User: What surface does this antibody Fv cover on its target, an HTH luxR-type domain-containing protein from the Terrabacteria group?

Target: MRGTVEGQSFVDPNVAGKLLSGYAAVSAPQPTATHYHLSEREGDILRLLAQGLSNADIAAQLFLTEGTVRNYTSEIFKKLGVSDRTQAAVVALKFGLVEI

Starting Fv: VH: EVQLQESGPSLVKPSQTLSLTCSVTGDSITDGAWSWIRKFPGNKLEYMGYINDGGSTDYHPSLKSRISITRDTSKNQYYLQLNSVTTEDTATYYCARLVSGYWGQGTSVTVSS VL: DIVLTQSPATLSVTPGDSVSLSCRASQSVDFFLHWYQQKSHESPRLLIKYASVRNSGIPSRFSGSGSGTDFTLSINSVETEDFGMYFCQQTYDKTVTFGGGTKLEIK

Advisor: It covers a mostly helical patch that includes target Glu40, Asp44, Arg47 and Tyr72, along with the loop from Phe63 to Thr65. The heavy chain (HC) and light chain (LC), each numbered sequentially, meet around target Phe63. All structures and binding effects here come from assessing computer-modelled interfaces, with nothing measured. Each variant is compared with the reference, the best design so far.

User: Does LC F32W tend to improve or spoil binding?

Advisor: It is predicted to do neither, so the starting design remains the reference. In CDR-L1, Phe32 rests against target Gln61. The larger tryptophan also reaches target Leu48 and Leu53 and hydrogen-bonds to Gln61, yet these additions bring no clear benefit.

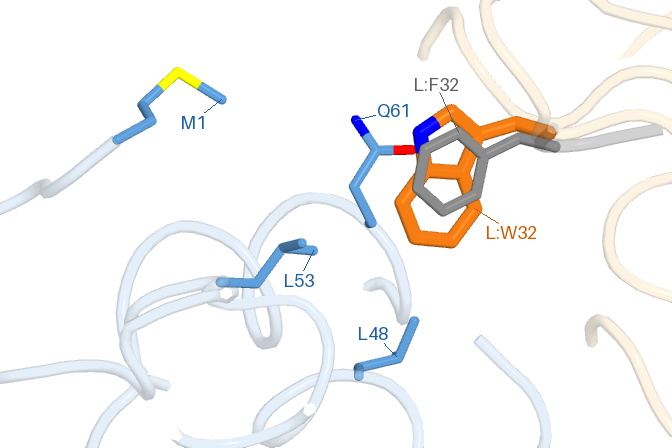
LC F32W near target Leu48, Leu53 and Gln61, with the old side chain gray, the new one orange and target residues blue. The close-ups each come from a single predicted structure, whose polar contacts are dashed; only those that persist from model to model count as bonds in the text.

User: Gain, loss or no change from LC S28L, F31H and V53I together?

Advisor: A predicted loss. Position 28 has no lasting target contact either way. His31 trades phenylalanine's packing against target Leu48 and Gln51 for a hydrogen bond to Gln51, while Ile53 keeps target Arg47 and adds Glu99. HC Asn52 also loses its bond to the target Phe63 backbone. Reduced hydrophobic packing may matter, but no mutation is isolated.

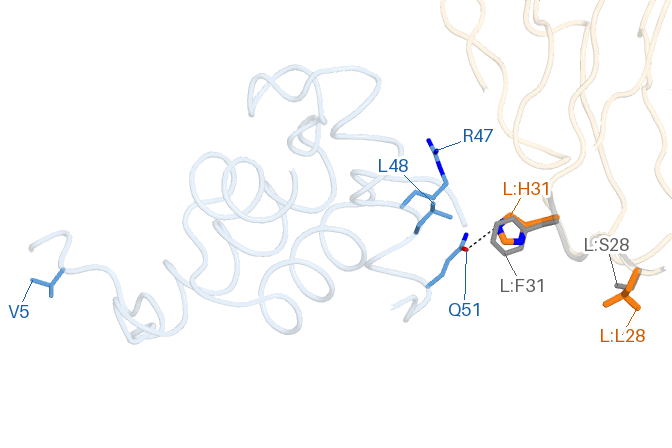
LC F31H and S28L with target Val5, Arg47, Leu48 and Gln51.

User: What does HC D53A with LC Y50L and Y92M do to the strength of the complex?

Advisor: It greatly weakens the predicted complex, leaving no reliable pose. In the reference, HC Asp53 in CDR-H2 hydrogen-bonds to target Thr65 and Thr68, which alanine's side chain cannot do. LC Tyr50 lies against target Asp44 and Arg47, and LC Tyr92 against Val5. Any of these could account for the drop.

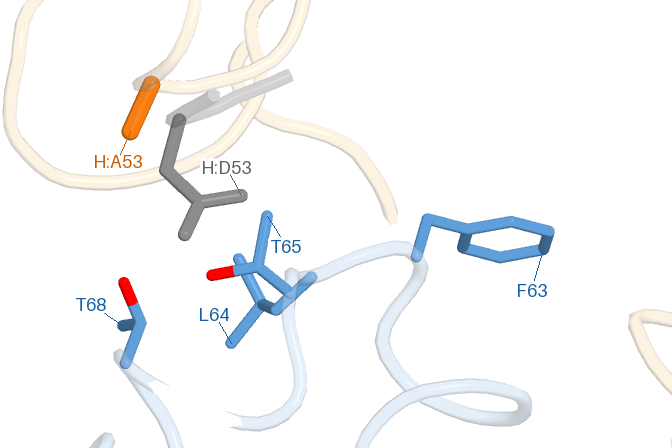
HC D53A, overlaid on the reference pose, with target Phe63, Leu64, Thr65 and Thr68.

User: Is the Fv a worse binder than the reference after HC N52L, HC R97Y and LC V53A?

Advisor: Yes, it is predicted to bind far worse, and its placement is uncertain. Leucine cannot reproduce the HC Asn52 hydrogen bond to the target Phe63 backbone, and alanine offers target Arg47 less surface than LC Val53. Removing the positive charge of HC Arg97 near target Arg41 looks helpful, but any benefit is hidden in this combination.

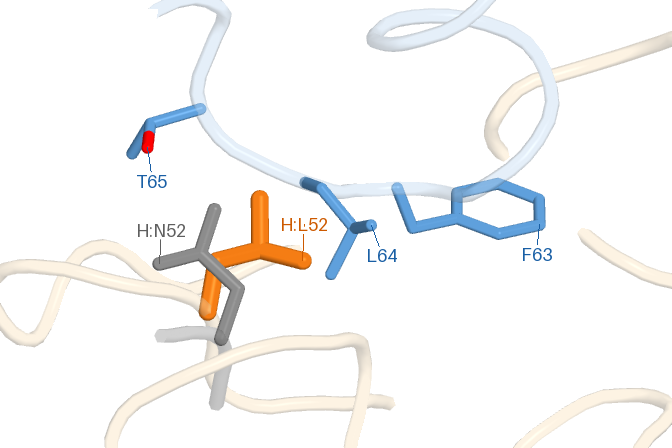
HC N52L, overlaid on the reference pose, with target Phe63, Leu64 and Thr65.

User: Is binding impaired by HC Y50L with LC F32H and K94Y?

Advisor: Yes, severely in the prediction, with no convincing docked arrangement. HC Tyr50 normally packs against target Phe63 and LC Phe32 against Gln61, while LC Lys94 only grazes Phe63. Reshaping several neighbours of this loop may spoil the fit, though the blame cannot be divided.

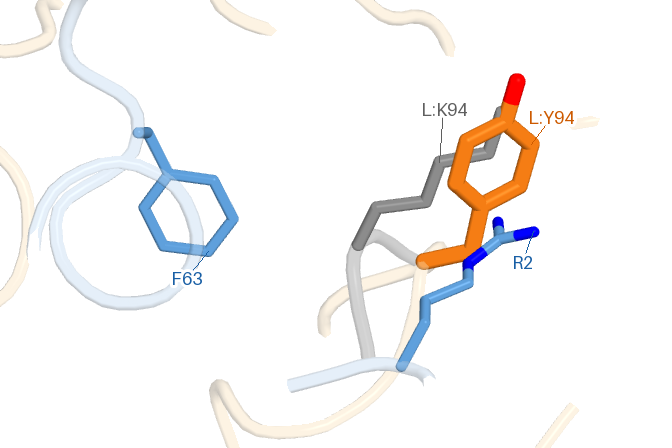
LC K94Y, overlaid on the reference pose, with target Arg2 and Phe63.

User: Would you categorise HC G32N as affinity-enhancing, affinity-reducing or affinity-neutral?

Advisor: Affinity-enhancing, as modelled, and it becomes the reference. Gly32 in CDR-H1 hardly reaches target Arg41 and Leu64, whereas the asparagine amide hydrogen-bonds to Arg41 and Tyr72. The HC Leu98 backbone also gains a bond to Arg41. These links apparently outweigh the loss of the HC Asn52 bond to target Phe63.

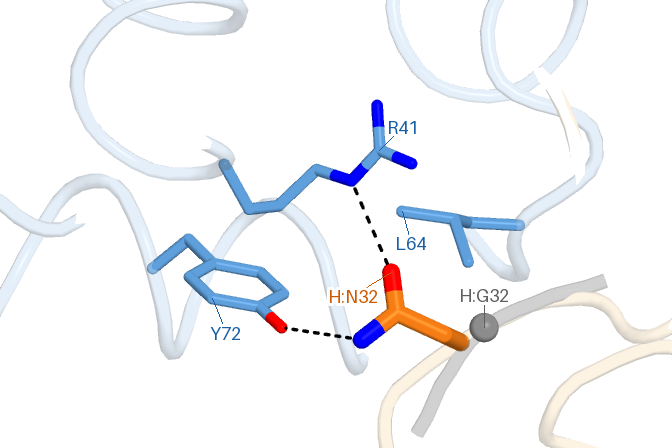
HC G32N with target Arg41, Leu64 and Tyr72.

User: Do HC G101K, HC Y102I and LC Y50W tend to improve or spoil binding?

Advisor: Together they tend to spoil predicted binding. Both CDR-H3 positions give up their faint contact with target Glu40, so the new lysine finds no steady partner. LC Trp50 keeps target Asp44 and Arg47 and adds Leu48, but HC Val99 comes away from target Phe63. That lost packing may contribute.

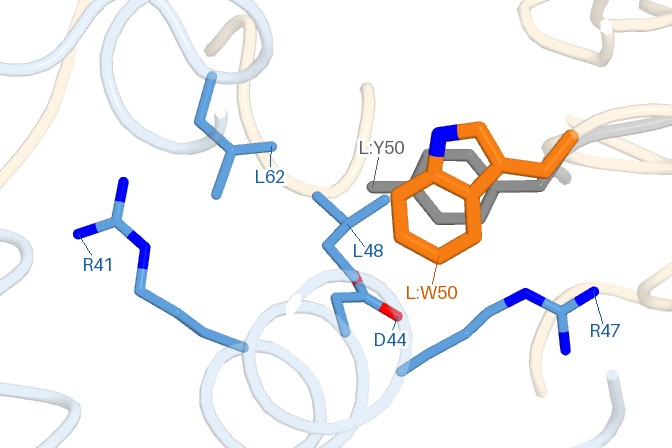
LC Y50W with target Arg41, Asp44, Arg47, Leu48 and Leu62.

User: Gain, loss or no change from HC D31T, D53G and G54T?

Advisor: A large predicted loss, with no dependable pose. In the reference, HC Asp31 bonds to target Tyr72 through its backbone, which threonine could in principle retain, and Gly54 just brushes target Thr65. Glycine at 53 removes the carboxylate serving Thr65 and Thr68, a likely but unisolated cause.

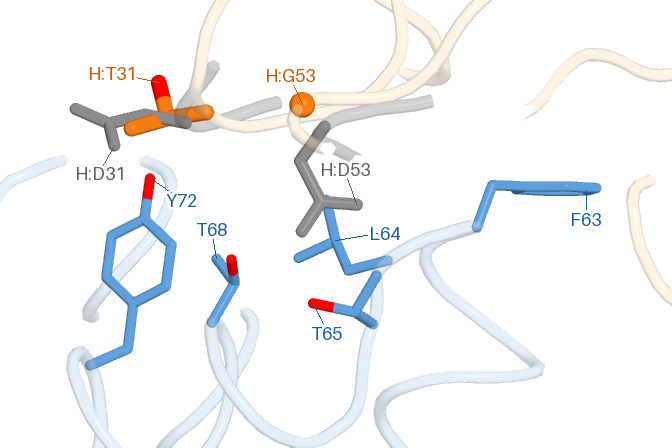
HC D53G and D31T, overlaid on the reference pose, with target Phe63, Thr65, Thr68 and Tyr72.

User: What does HC L98D with LC T91S and D93W do to the strength of the complex?

Advisor: The modelled complex is much weaker, and its geometry is unresolved. HC Leu98 and LC Thr91 pack against target Phe63, with LC Asp93 at the fringe. Placing a charge beside that ring, removing a methyl group and adding a bulky indole could each disturb its hydrophobic surroundings.

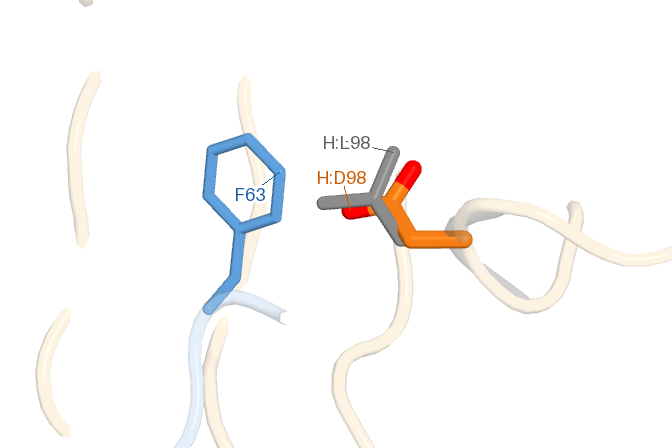
HC L98D, overlaid on the reference pose, with target Phe63.

User: Does the Fv bind worse than the reference after LC K94H?

Advisor: No, it is expected to bind about the same, and the reference stands. Lysine and histidine at this CDR-L3 position both merely skim target Phe63, so little seems to be at stake.

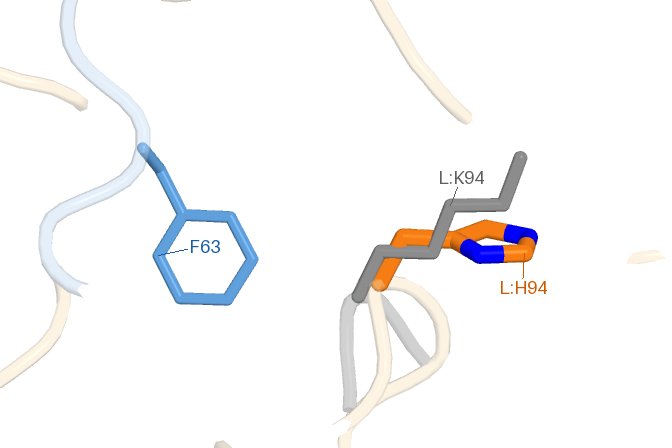
LC K94H beside target Phe63.

User: Is binding impaired by HC N32V?

Advisor: Yes, predicted binding is badly impaired, and no trustworthy pose emerges. Valine cannot make asparagine's side-chain hydrogen bonds to target Arg41 and Tyr72. Glycine lacks them too yet supports a pose, so valine's branched shape may also fit poorly.

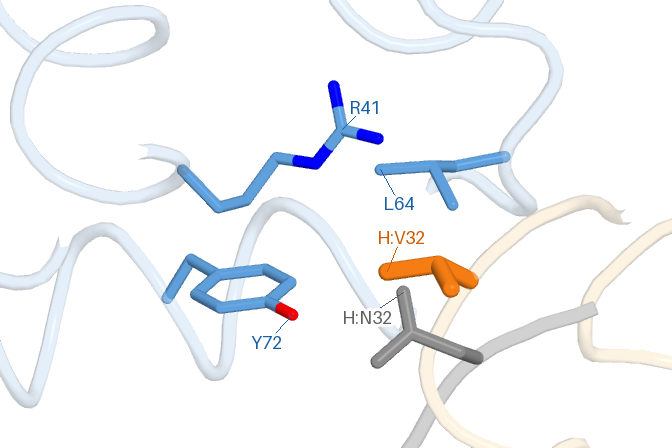
HC N32V with target Arg41, Leu64 and Tyr72.

User: How would you categorise the affinity effect of LC F32W on the present reference?

Advisor: It is predicted to enhance affinity and is carried forward. Here Phe32 already touches target Leu48 and Gln61. Tryptophan adds Leu53 and a hydrogen bond to Gln61, while LC Phe31 loses target Gln51. Broader hydrophobic coverage plausibly helps, but tryptophan makes the same contacts in the earlier neutral variant, so they do not explain why it pays off only alongside HC Asn32.

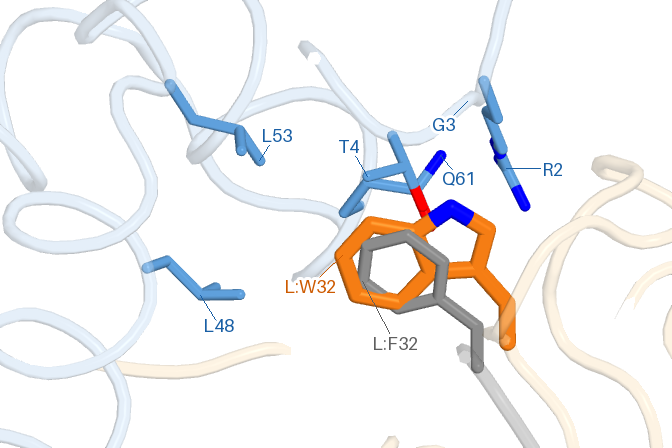
LC F32W with target Leu48, Leu53 and Gln61.

User: Does LC K49R tend to improve or spoil binding?

Advisor: It tends to spoil it, according to the prediction. This framework lysine forms salt bridges with target Glu40 and Asp44. Arginine keeps them and adds packing against Glu40, and LC Phe31 regains target Gln51. The contacts do not explain the decline.

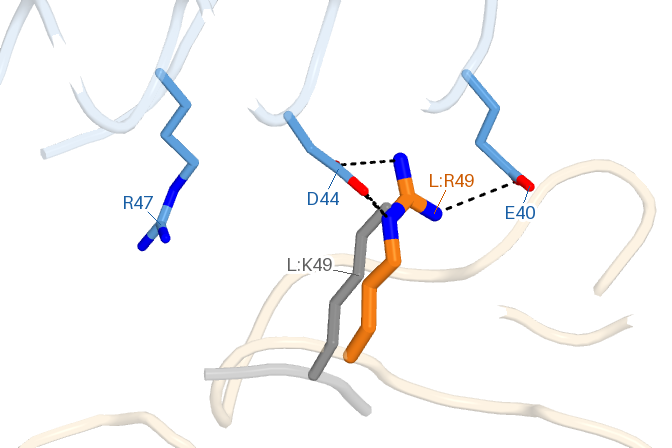
LC K49R with target Glu40, Asp44 and Arg47.

User: Gain, loss or no change from LC Y50I?

Advisor: A computed loss. Tyrosine and isoleucine at this CDR-L2 position both lie against target Arg47, but HC Arg97 loses a salt bridge that it makes with target Glu40 in the reference. The flat tyrosine ring may suit this spot better than a branched side chain.

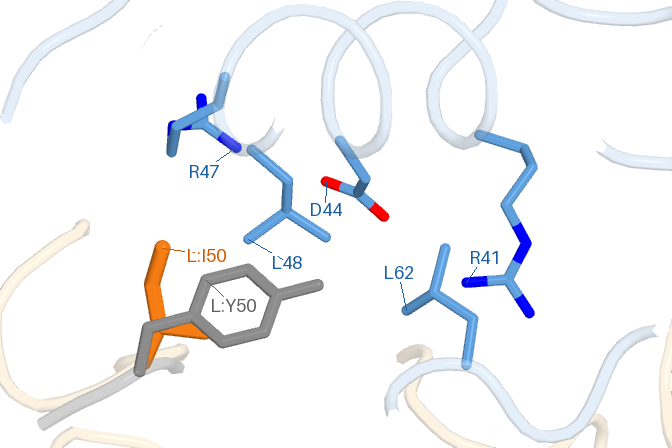
LC Y50I with target Arg41, Asp44, Arg47 and Leu48.

User: What does HC D31R with LC N55R and D93N do to the strength of the complex?

Advisor: It strengthens the predicted complex, and this variant becomes the reference. HC Arg31 keeps the backbone bond to target Tyr72, packs against that ring and forms a salt bridge with Glu75. LC Arg55 turns a marginal contact with target Glu40 into a salt bridge. LC position 93, previously just grazing target Phe63, now bonds through its backbone to Gln61, and LC Lys94 settles against target Ala60.

The HC Arg97 bridge to Glu40 and the LC Trp32 hydrogen bond to Gln61 disappear. Better charge matching is a reasonable explanation for the net gain, but the credit belongs to the set.

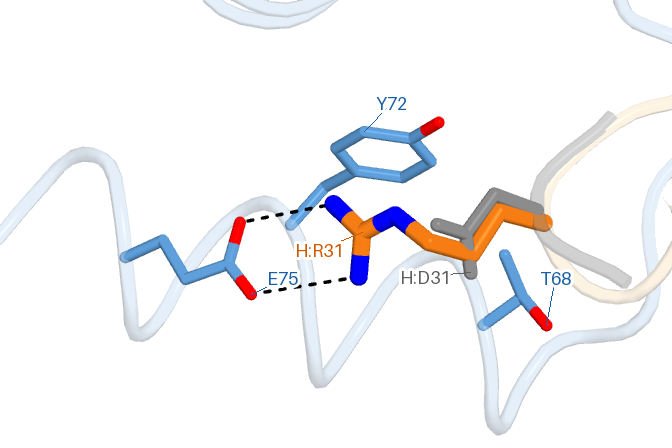
HC D31R with target Thr68, Tyr72 and Glu75.

User: Is the Fv a worse binder than the reference after HC Y50H?

Advisor: No, its predicted binding is about the same, so tyrosine stays. Both residues pack against target Phe63, suggesting that a smaller aromatic ring can do the job.

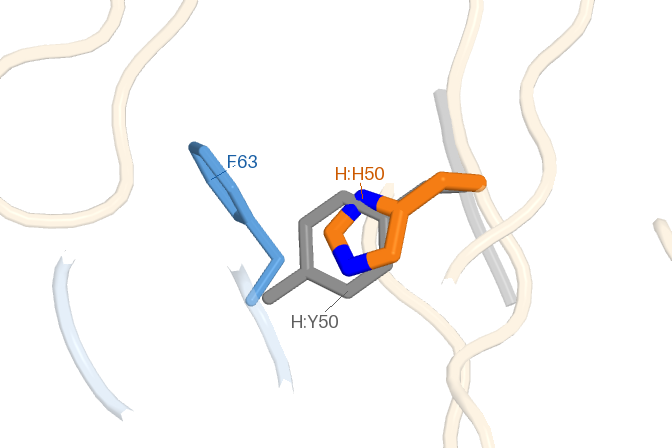
HC Y50H beside target Phe63.

User: Is binding impaired by HC D53V?

Advisor: Yes, heavily in the model, which yields no credible pose. HC Asp53 fits against target Leu64, Thr65 and Thr68, hydrogen-bonding to the Thr65 backbone and both threonine side chains. Valine is similar in size but cannot accept these bonds, which probably explains the drop.

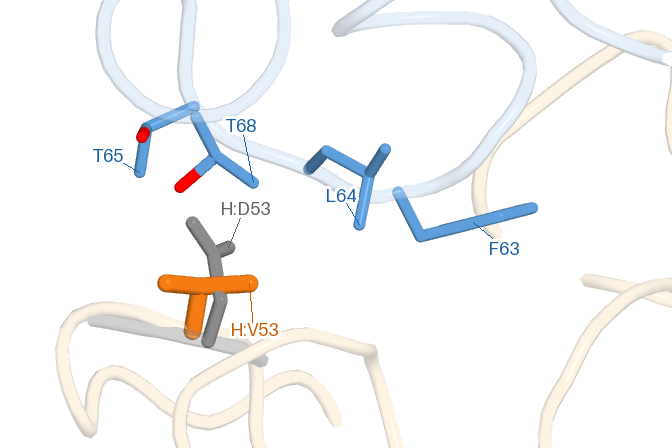
HC D53V with target Phe63, Leu64, Thr65 and Thr68.

User: Is HC D53Y affinity-enhancing, affinity-reducing or affinity-neutral?

Advisor: Strongly affinity-reducing by prediction, again without a well-defined pose. Tyrosine has a hydroxyl, but it sits at the end of a bulky ring, presumably unable to replace the compact carboxylate against target Thr65 and Thr68.

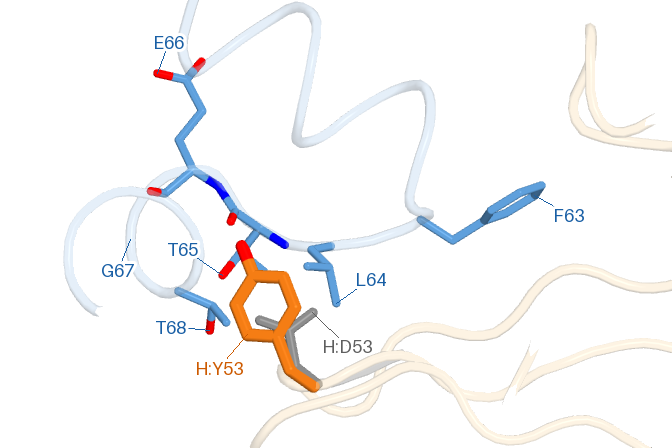
HC D53Y, overlaid on the reference pose, with target Phe63 through Thr68.

User: Which design comes out best overall?

Advisor: The one carrying HC D31R and G32N with LC F32W, N55R and D93N. It is predicted to bind far better than the starting Fv, with a confidently modelled interface.

Its sequences: VH: EVQLQESGPSLVKPSQTLSLTCSVTGDSITRNAWSWIRKFPGNKLEYMGYINDGGSTDYHPSLKSRISITRDTSKNQYYLQLNSVTTEDTATYYCARLVSGYWGQGTSVTVSS VL: DIVLTQSPATLSVTPGDSVSLSCRASQSVDFWLHWYQQKSHESPRLLIKYASVRRSGIPSRFSGSGSGTDFTLSINSVETEDFGMYFCQQTYNKTVTFGGGTKLEIK

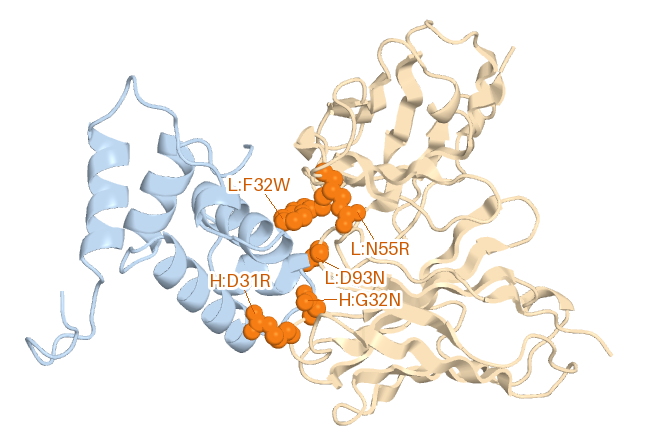
The whole final complex, with the target pale blue, the binder pale orange and side chains that differ from the start as orange spheres.

User: What does this target want from a binder?

Advisor: The predictions favor a largely hydrophobic pocket for target Phe63, built from HC Ala33, Tyr50, Leu98 and Val99 and LC Thr91 and Val96, with histidine tolerated at HC 50. Beside it they favor compact polar side chains: HC Asp53 for target Thr65 and Thr68, and HC Asn32 for target Arg41 and Tyr72.

In the light chain, they favor Tyr50 against target Arg47 and, with HC Asn32 present, Trp32 over target Leu48, Leu53 and Gln61. Positive charges suit the acidic patches, with LC Lys49 facing target Glu40 and Asp44, LC Arg55 facing Glu40 and HC Arg31 facing Glu75, although those arginines are assessed only together with LC Asn93.

The clearest things to avoid are valine or tyrosine at HC 53 and valine at HC 32. Arginine at LC 49 and isoleucine at LC 50 also lower predicted binding, even though they preserve the local contacts.